Redesigning a Minibinder Against a Bacterial Diphosphokinase

The starting design was a 79-residue minibinder that laid its beta strands against a helix and neighbouring segments of its target, 2-amino-4-hydroxy-6-hydroxymethyldihydropteridine diphosphokinase from a Gammaproteobacteria bacterium.

Target sequence: MTQVYVSVGSNIEKTANIRFAIRMLRRRYGVLTLSRIYESVAVGFDGGNFYNLVVGFDTQSSAFSVIRSLHRLEKLRKRTRQGQKFISRTLDLDLLLYGNRITCRGRLRLPRDEISKYAFVLLPLAEIAPTQQQLLTKRQYRSLWKAFDDSAQRLWPVRLRHY

Starting design: SILEEFVEKALEEIKKLKKEGKPVEFTVELSDGSKYTVDIDAKELSKASDKDLELDFMDEDGNLKYLIKKNGKISEEDL

Co-folded model of the target and the binder:
Amino acid sequence: MTQVYVSVGSNIEKTANIRFAIRMLRRRYGVLTLSRIYESVAVGFDGGNFYNLVVGFDTQSSAFSVIRSLHRLEKLRKRTRQGQKFISRTLDLDLLLYGNRITCRGRLRLPRDEISKYAFVLLPLAEIAPTQQQLLTKRQYRSLWKAFDDSAQRLWPVRLRHY
Amino acid sequence: SILEEFVEKALEEIKKLKKEGKPVEFTVELSDGSKYTVDIDAKELSKASDKDLELDFMDEDGNLKYLIKKNGKISEEDL
Repeated sequence: MTQVYVSVGSNIEKTANIRFAIRMLRRRYGVLTLSRIYESVAVGFDGGNFYNLVVGFDTQSSAFSVIRSLHRLEKLRKRTRQGQKFISRTLDLDLLLYGNRITCRGRLRLPRDEISKYAFVLLPLAEIAPTQQQLLTKRQYRSLWKAFDDSAQRLWPVRLRHY
Repeated sequence: SILEEFVEKALEEIKKLKKEGKPVEFTVELSDGSKYTVDIDAKELSKASDKDLELDFMDEDGNLKYLIKKNGKISEEDL
């Protein structure tokens, strides 16, 4: 069994897409550990606010198999309009951590660099894995969050019913 | 084709790994010098055969892909 953490995000039909992701991940991987859901302002473009959370679970699946499952779920939530794809980010699913695996090949990065860059990843991860150490620095995620400068990346918890 | 060569070499490695019992990741070097990486768990390893194969792999350029061999036909899906 390998402990896995996945980032879940959406800025379009956010409640429906977050619920869909949680339901499908639970069906595929069983018992999930869920962070609170956080809302934040979209950075760098005019868009609706994002909802983000981190999901943890144990699996016997390989890292590539988990990534494939995540990509298929993302594809299911993409929309096509009259021969053109909607390129909106209806559902973003990213593999953040896969046990102690360290990989930096092509576009595959484990652990994900976003963990140390974005409050909307680090805060929910630190919430459900506070004592787990970042592999390269040996610092606990709760300590990384305490040291994180979130002055330009404000976020706040939101409450959704039934997911 | 390159894809057929990949499948043949991957199956050869899978047969070795079944005998050794604990596979997670391996690389296949093809005749054109390219290197593909396979990441396979124990369940997928047990299901693999000459006739039926499904596996996740990374091509030389680092793109993740999914391969299906069934009824003598090989196809791939970009991830």

All structures and effects described here were computed, not measured, with each outcome resting on a model's rating of the predicted interface.

The binder's Asp39, Asp56, Met58 and Leu64 surrounded Phe64 on the target helix, while its Glu44, Asp56, Tyr66 and Leu79 met target Arg68 one turn along. Binder Glu77 paired with target Arg72 and Lys75, and binder Asp41 lay against the target loop at Ser61 and Ser62. To one side, the binder's Glu25, Thr37 and Asp39 engaged a basic patch formed by target Arg101 and Arg105. Each mutant was made from, and compared with, the best design so far, called the reference.

1. Binding with Asp39 to Tyr, in the binder's second strand, was predicted to worsen sharply. The aspartate had rested against target Phe64, hydrogen-bonded to the backbone of Ala63 and Phe64, and formed a salt bridge with Arg101. The mutant could not be placed reliably, so either the ring's bulk or the loss of polar contacts might have been responsible.

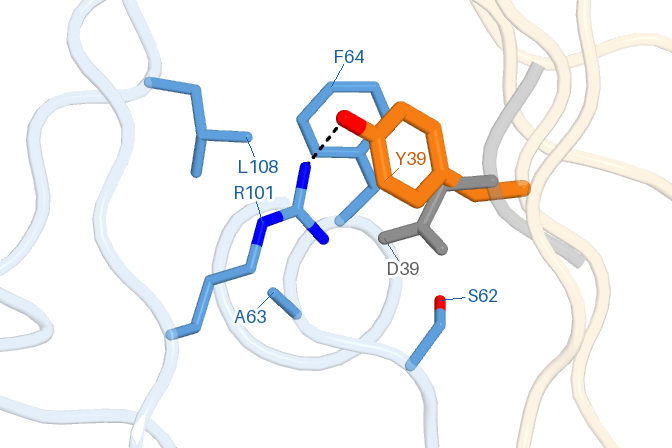
Asp39 to Tyr, with the old side chain in gray, the new one in orange, and target residues including Ala63, Phe64 and Arg101 in blue. Each close-up shows one of several predicted models, with close polar atoms joined by dashes; the description keeps to bonds found in a majority of the models.

2. The complex between the target and the Asp39 to Leu mutant was modelled as far weaker than that of the reference. Again no dependable pose emerged. Leucine might seem a natural partner for target Phe64, but its branched, nonpolar end may have fitted poorly so close to the target backbone.

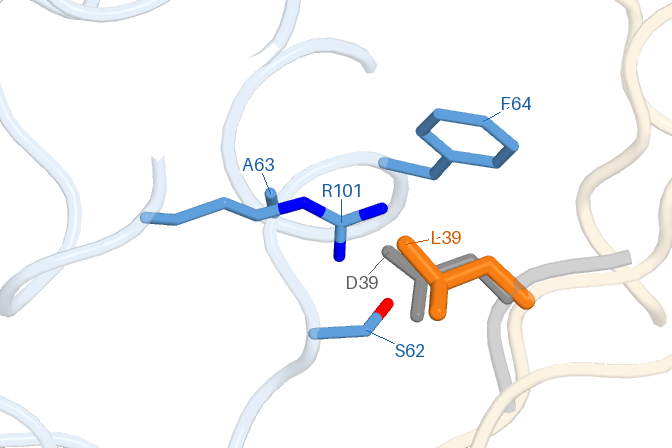
Asp39 to Leu, beside target Ser62, Ala63, Phe64 and Arg101.

3. When the swap was Leu79 to Arg, at the binder's C terminus, predicted recognition of the target deteriorated greatly. Leucine had leaned on target Arg68, and the mutant's position was uncertain. A positive charge was plausibly unwelcome beside a stretch of target already bearing Arg68, Arg72 and Lys75.

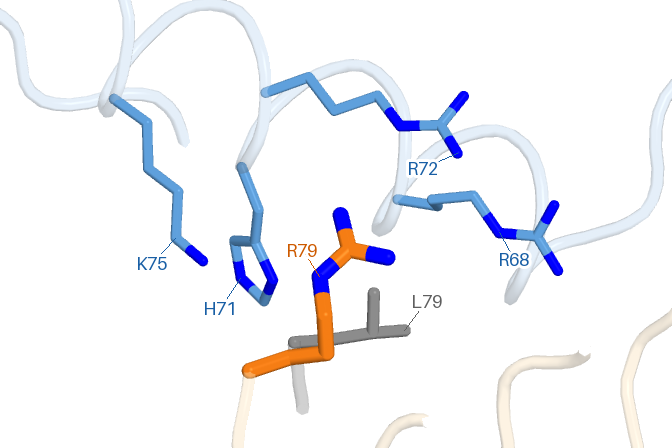
Leu79 to Arg, beside target Arg68, His71, Arg72 and Lys75.

4. Carrying Leu79 to Asn, the binder was expected to bind worse than the reference. Asparagine kept the contact with target Arg68 and reached His71, but binder Glu77 lost its salt bridge to target Lys75. A polar amide probably made a poorer partner than leucine for the hydrocarbon stem of the arginine.

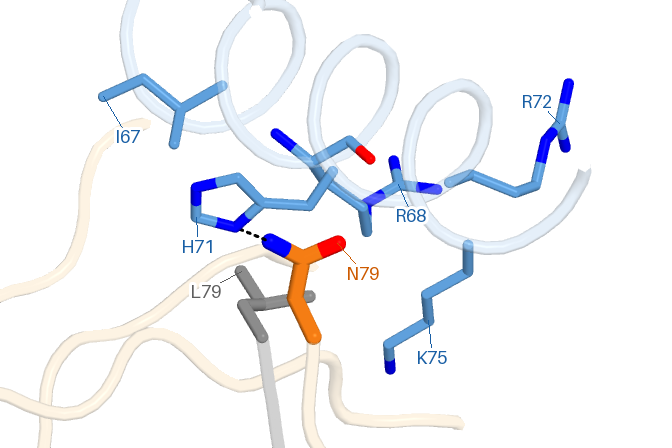
Leu79 to Asn, with target Ile67, Arg68, His71, Arg72 and Lys75.

5. Computed binding with Asp39 to Phe and Ile40 to Met, both in the second strand, worsened severely. Ile40 had only grazed target Ser62, whereas Asp39 had engaged Ala63, Phe64 and Arg101. No trustworthy pose was found. The earlier swaps at position 39 made the phenylalanine the likelier cause, although the two effects could not be separated.

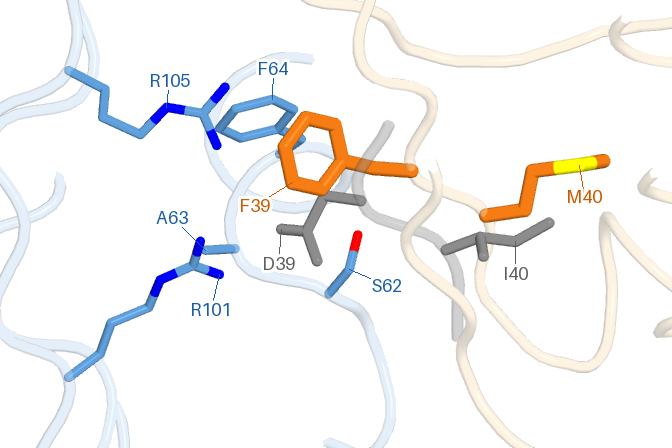
Asp39 to Phe and Ile40 to Met, near target Ser62, Phe64, Arg101 and Arg105.

6. The mutant combining Asp41 to Glu with Leu64 to Val formed a weaker predicted complex than the reference did. Asp41, in a loop, had hydrogen-bonded to the backbone of target Ser62, and Leu64, in the fourth strand, had covered target Phe64 and Ile67. A longer acid might have overshot, or a shorter hydrophobe fallen short, but the new pose was too uncertain to tell.

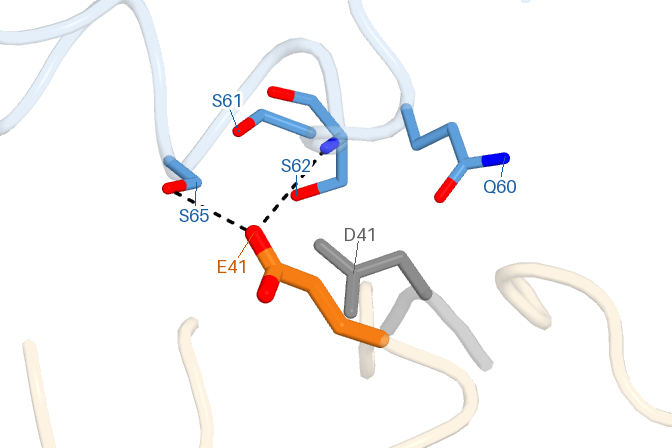
Asp41 to Glu, beside target Gln60, Ser61, Ser62 and Ser65.

7. Once Leu79 to Ile was made, recognition of the target was predicted to improve. Where leucine had met only target Arg68, isoleucine also touched Ile67 and His71, and its backbone hydrogen-bonded to His71. Branching nearer the backbone may have seated the terminus better, outweighing the loss of binder Asp56's packing against target Arg68 and binder Glu77's bridge to target Lys75. This mutant became the reference.

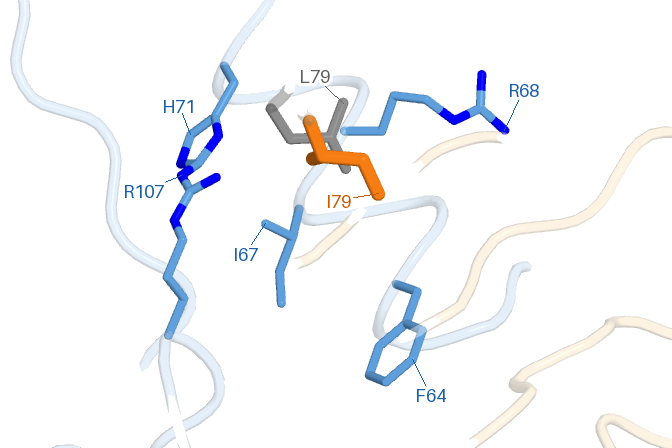
Leu79 to Ile, with target Phe64, Ile67, Arg68 and His71.

8. With Pro23 to Leu and Ile79 to Trp, the binder was modelled to bind far worse than the reference. Pro23, in a loop, had brushed target Gln60, Ser61, Ser62 and Tyr98; leucine made no lasting contact. Tryptophan spread over target Phe64, Ile67, Arg68 and His71, but binder Leu64 left target Ile67 and binder Glu44 lost its bridge to target Arg68. Crowding by the ring, a loop loosened by losing proline, or both could have been at fault.

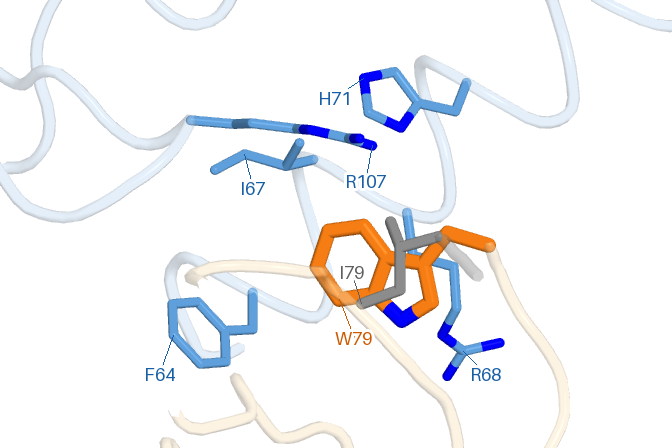
Ile79 to Trp, with target Phe64, Ile67, Arg68 and His71.

9. Predicted binding with Glu77 to Arg and Ile79 to Ala held about level, and the reference was retained. Position 77, in the fifth strand, gave up its salt bridge to target Arg72. Alanine packed less widely than isoleucine but preserved the contact with target Arg68 and the backbone hydrogen bond to His71. Unless the swaps offset each other, neither that bridge nor a large terminal side chain seemed essential.

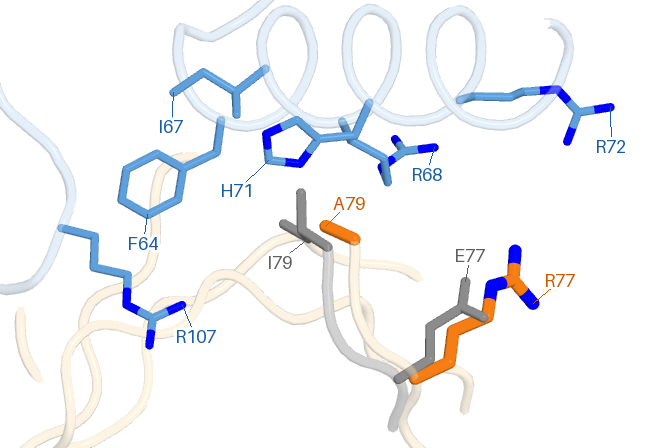
Glu77 to Arg and Ile79 to Ala, near target Ile67, Arg68, His71 and Arg72.

10. The complex of the target with the Glu25 to Lys mutant was computed to be less tight than that of the reference. Glutamate, in the first strand, had formed a salt bridge with target Arg101. Lysine still lay against that arginine, so attraction had presumably given way to repulsion between neighbouring positive charges.

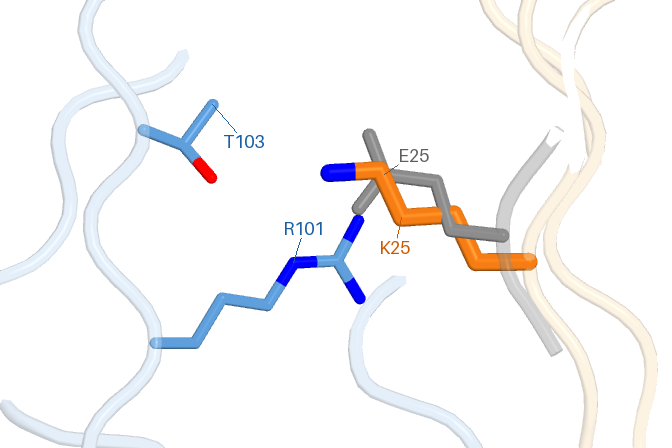
Glu25 to Lys, beside target Arg101 and Thr103.

11. When Asp41 to Leu was introduced, modelled recognition deteriorated steeply. Leucine kept the aspartate's contacts with target Ser61 and Ser62 and added Gln60. Elsewhere, binder Asn63 gained a hydrogen bond to target Arg107, while binder Glu44 lost its bridge to target Arg68. This polar target loop probably preferred a partner capable of hydrogen bonding to one that merely covered more of it.

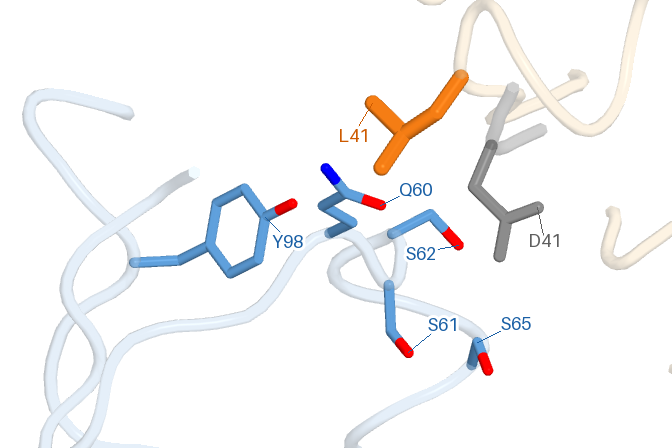
Asp41 to Leu, with target Gln60, Ser61, Ser62, Ser65 and Tyr98.

12. Carrying Gly21 to Lys, in a loop, the binder was predicted to bind better than the reference. Glycine had made no consistent contact, and lysine only skimmed target Gln60, so the contacts did not account for the gain. The mutant became the reference, now bearing Lys21 and Ile79.

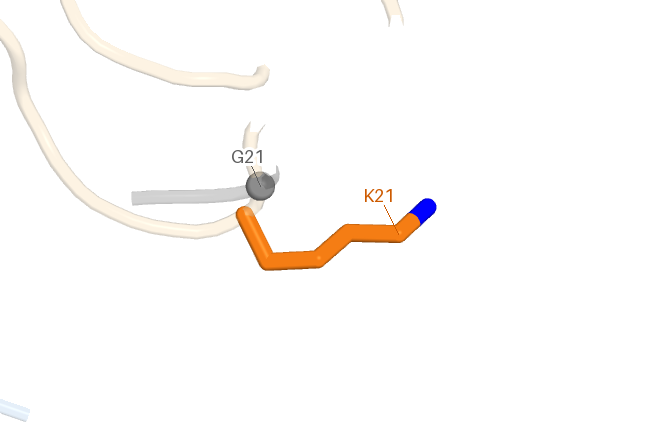
Gly21 to Lys, with no target residue near enough to be drawn.

13. Binding with Asp59 to Leu, in the third strand, was computed to worsen greatly. The aspartate had made only glancing contact with target Arg105. In the mutant the binder sat differently, with leucine against target Leu136, outside the original site. An exposed hydrophobic side chain may have encouraged this alternative arrangement.

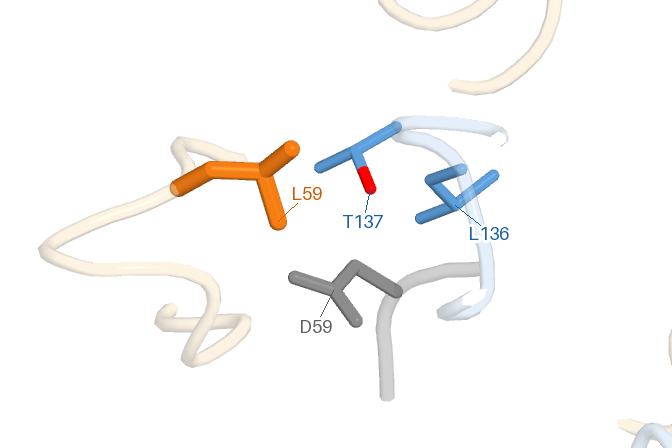
Asp59 to Leu, with the old binder laid onto the new pose near target Leu136 and Thr137.

14. The complex between the target and the Lys65 to Tyr mutant was predicted to be about as tight as that of the reference. Neither side chain at this fourth-strand position engaged the target persistently. Changes elsewhere may have balanced out: binder Pro23 gained contact with target Gln60 and Ser61, for example, while binder Ile79 parted from target Ile67. The swap was not kept.

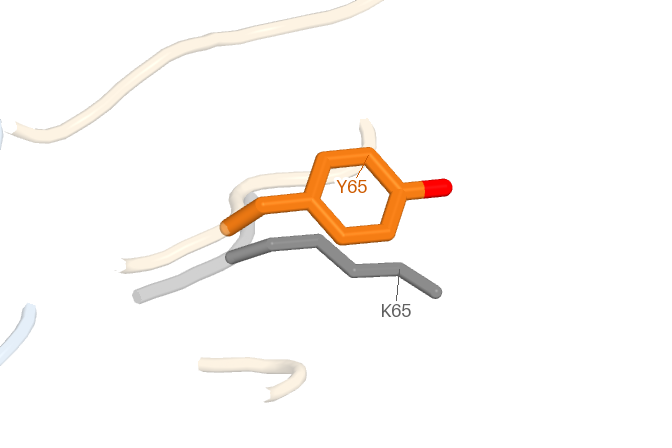
Lys65 to Tyr, with no target residue close enough to appear.

15. Once Leu64 to Thr was made, predicted recognition of the target fell sharply. Leucine had lain against target Phe64 and Ile67, whereas the smaller, more polar threonine scarcely reached Phe64. Binder Asp39 and Asp41 also lost hydrogen bonds to target Ser62, suggesting that this hydrophobic contact helped hold the rest of the interface in place.

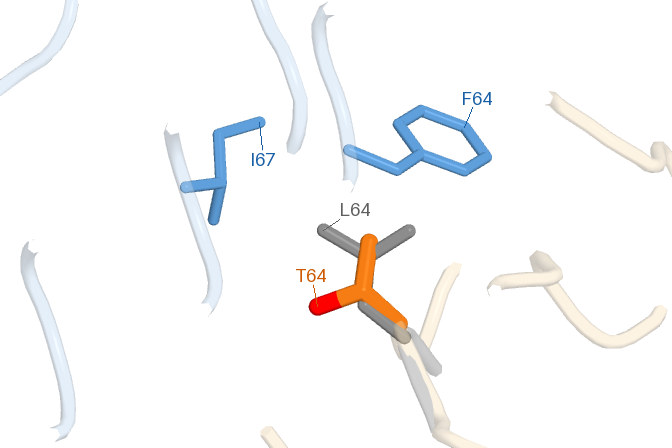
Binder Leu64 to Thr, beside target Phe64 and Ile67.

16. Bearing Asp39 to Ala and Ser49 to Thr, the binder was expected to bind better than the reference, and both swaps were carried forward. Alanine kept the contact with target Phe64 but surrendered the aspartate's hydrogen bonds and its bridge to Arg101. Binder Pro23 settled against target Gln60 and Ser61, and binder Asp41 gained a hydrogen bond to target Ser62. Small size may therefore have mattered more than charge at position 39, consistent with the results for tyrosine, leucine and phenylalanine. Loop position 49 had no regular target contact before or after, but its contribution could not be excluded.

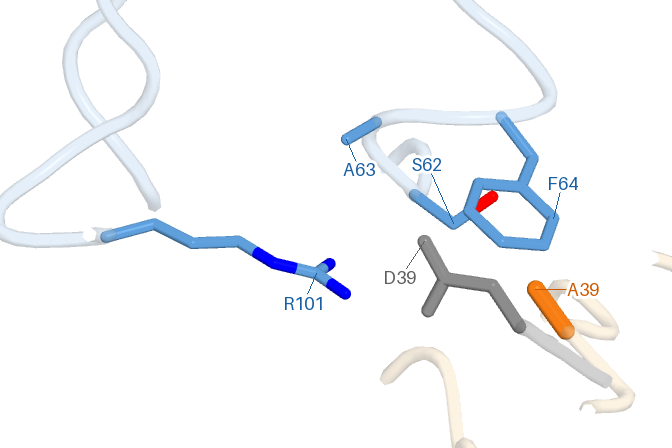
Asp39 to Ala, beside target Ser62, Ala63, Phe64 and Arg101.

17. Modelled binding with Ile79 to His worsened. In this reference, isoleucine touched only target Arg68. Histidine added Phe64 and His71, and its backbone hydrogen-bonded to target Lys75, yet the wider reach did not help. As with arginine and asparagine, a polar side chain seemed ill suited to this position.

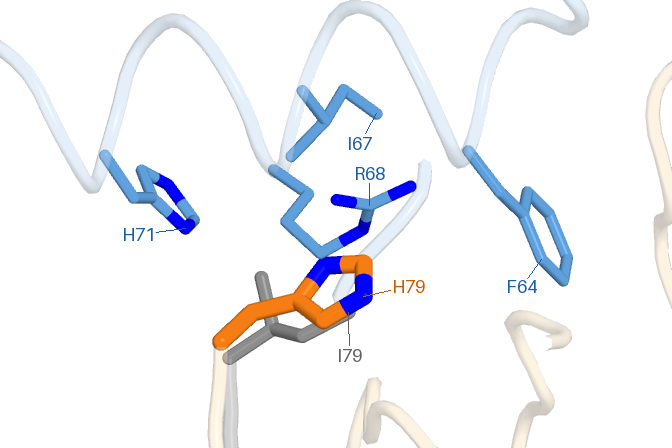
Ile79 to His, with target Phe64, Ile67, Arg68 and His71.

18. The Thr37 to Ile mutant formed a complex of about the same predicted strength as the reference, which stayed in place. Threonine, in the second strand, had hydrogen-bonded to target Arg105, whereas isoleucine nestled against Arg105 and Phe64. The added packing apparently made up for the lost bond.

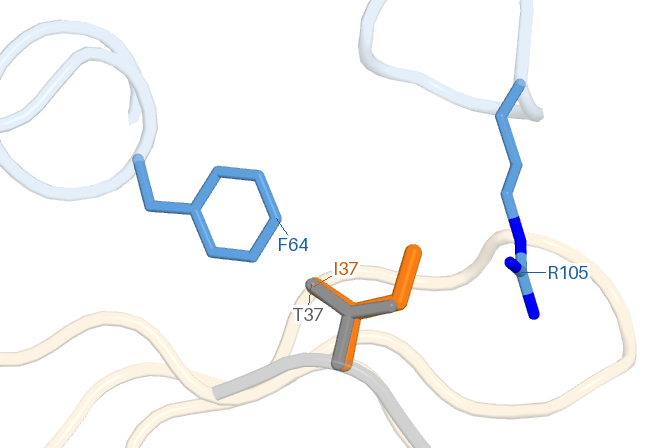
Thr37 to Ile, beside target Phe64 and Arg105.

The best design overall was mutant 16, which combined Gly21 to Lys, Asp39 to Ala, Ser49 to Thr and Leu79 to Ile. It was predicted to bind far better than the starting design, and its interface was modelled with confidence.

Final design: SILEEFVEKALEEIKKLKKEKKPVEFTVELSDGSKYTVAIDAKELSKATDKDLELDFMDEDGNLKYLIKKNGKISEEDI

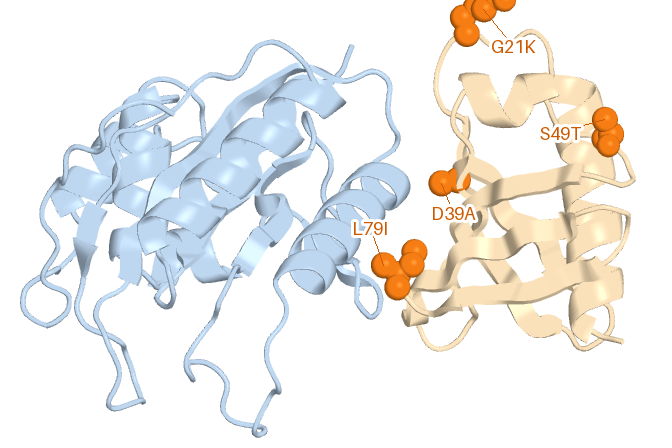
The whole final complex, with the target in pale blue, the binder in pale orange and the side chains that differ from the start as orange spheres.

The predictions favored a binder that enclosed target Phe64 with well-fitted, mostly nonpolar side chains. Binder Ala39, Asp56, Met58 and Leu64 shared this task, with Met58 extending to target Arg105 and Leu108, and Leu64 to target Ile67 and Arg107. On the binder, position 64 appeared to need a hydrophobe with leucine's reach, and position 39 a small residue. Position 79, against target Arg68, favored an aliphatic side chain, with isoleucine preferred to leucine and alanine tolerated in a double swap.

Around this core, the predictions favored acidic partners: binder Glu25 for target Arg101, and the short Asp41 for hydrogen bonds to target Ser62 and Ser65, with binder Pro23 resting on the same target loop. Binder Asp56 and Tyr66 also held target Arg68, although they, like Met58, were never varied. Position 37 accepted threonine or isoleucine, and the bridge from binder Glu77 to target Arg72 seemed dispensable. The binder changes to avoid were bulky residues at 39, threonine at 64, polar or positive residues at 79, a positive charge at 25, and leucine in place of the aspartate at 41 or 59.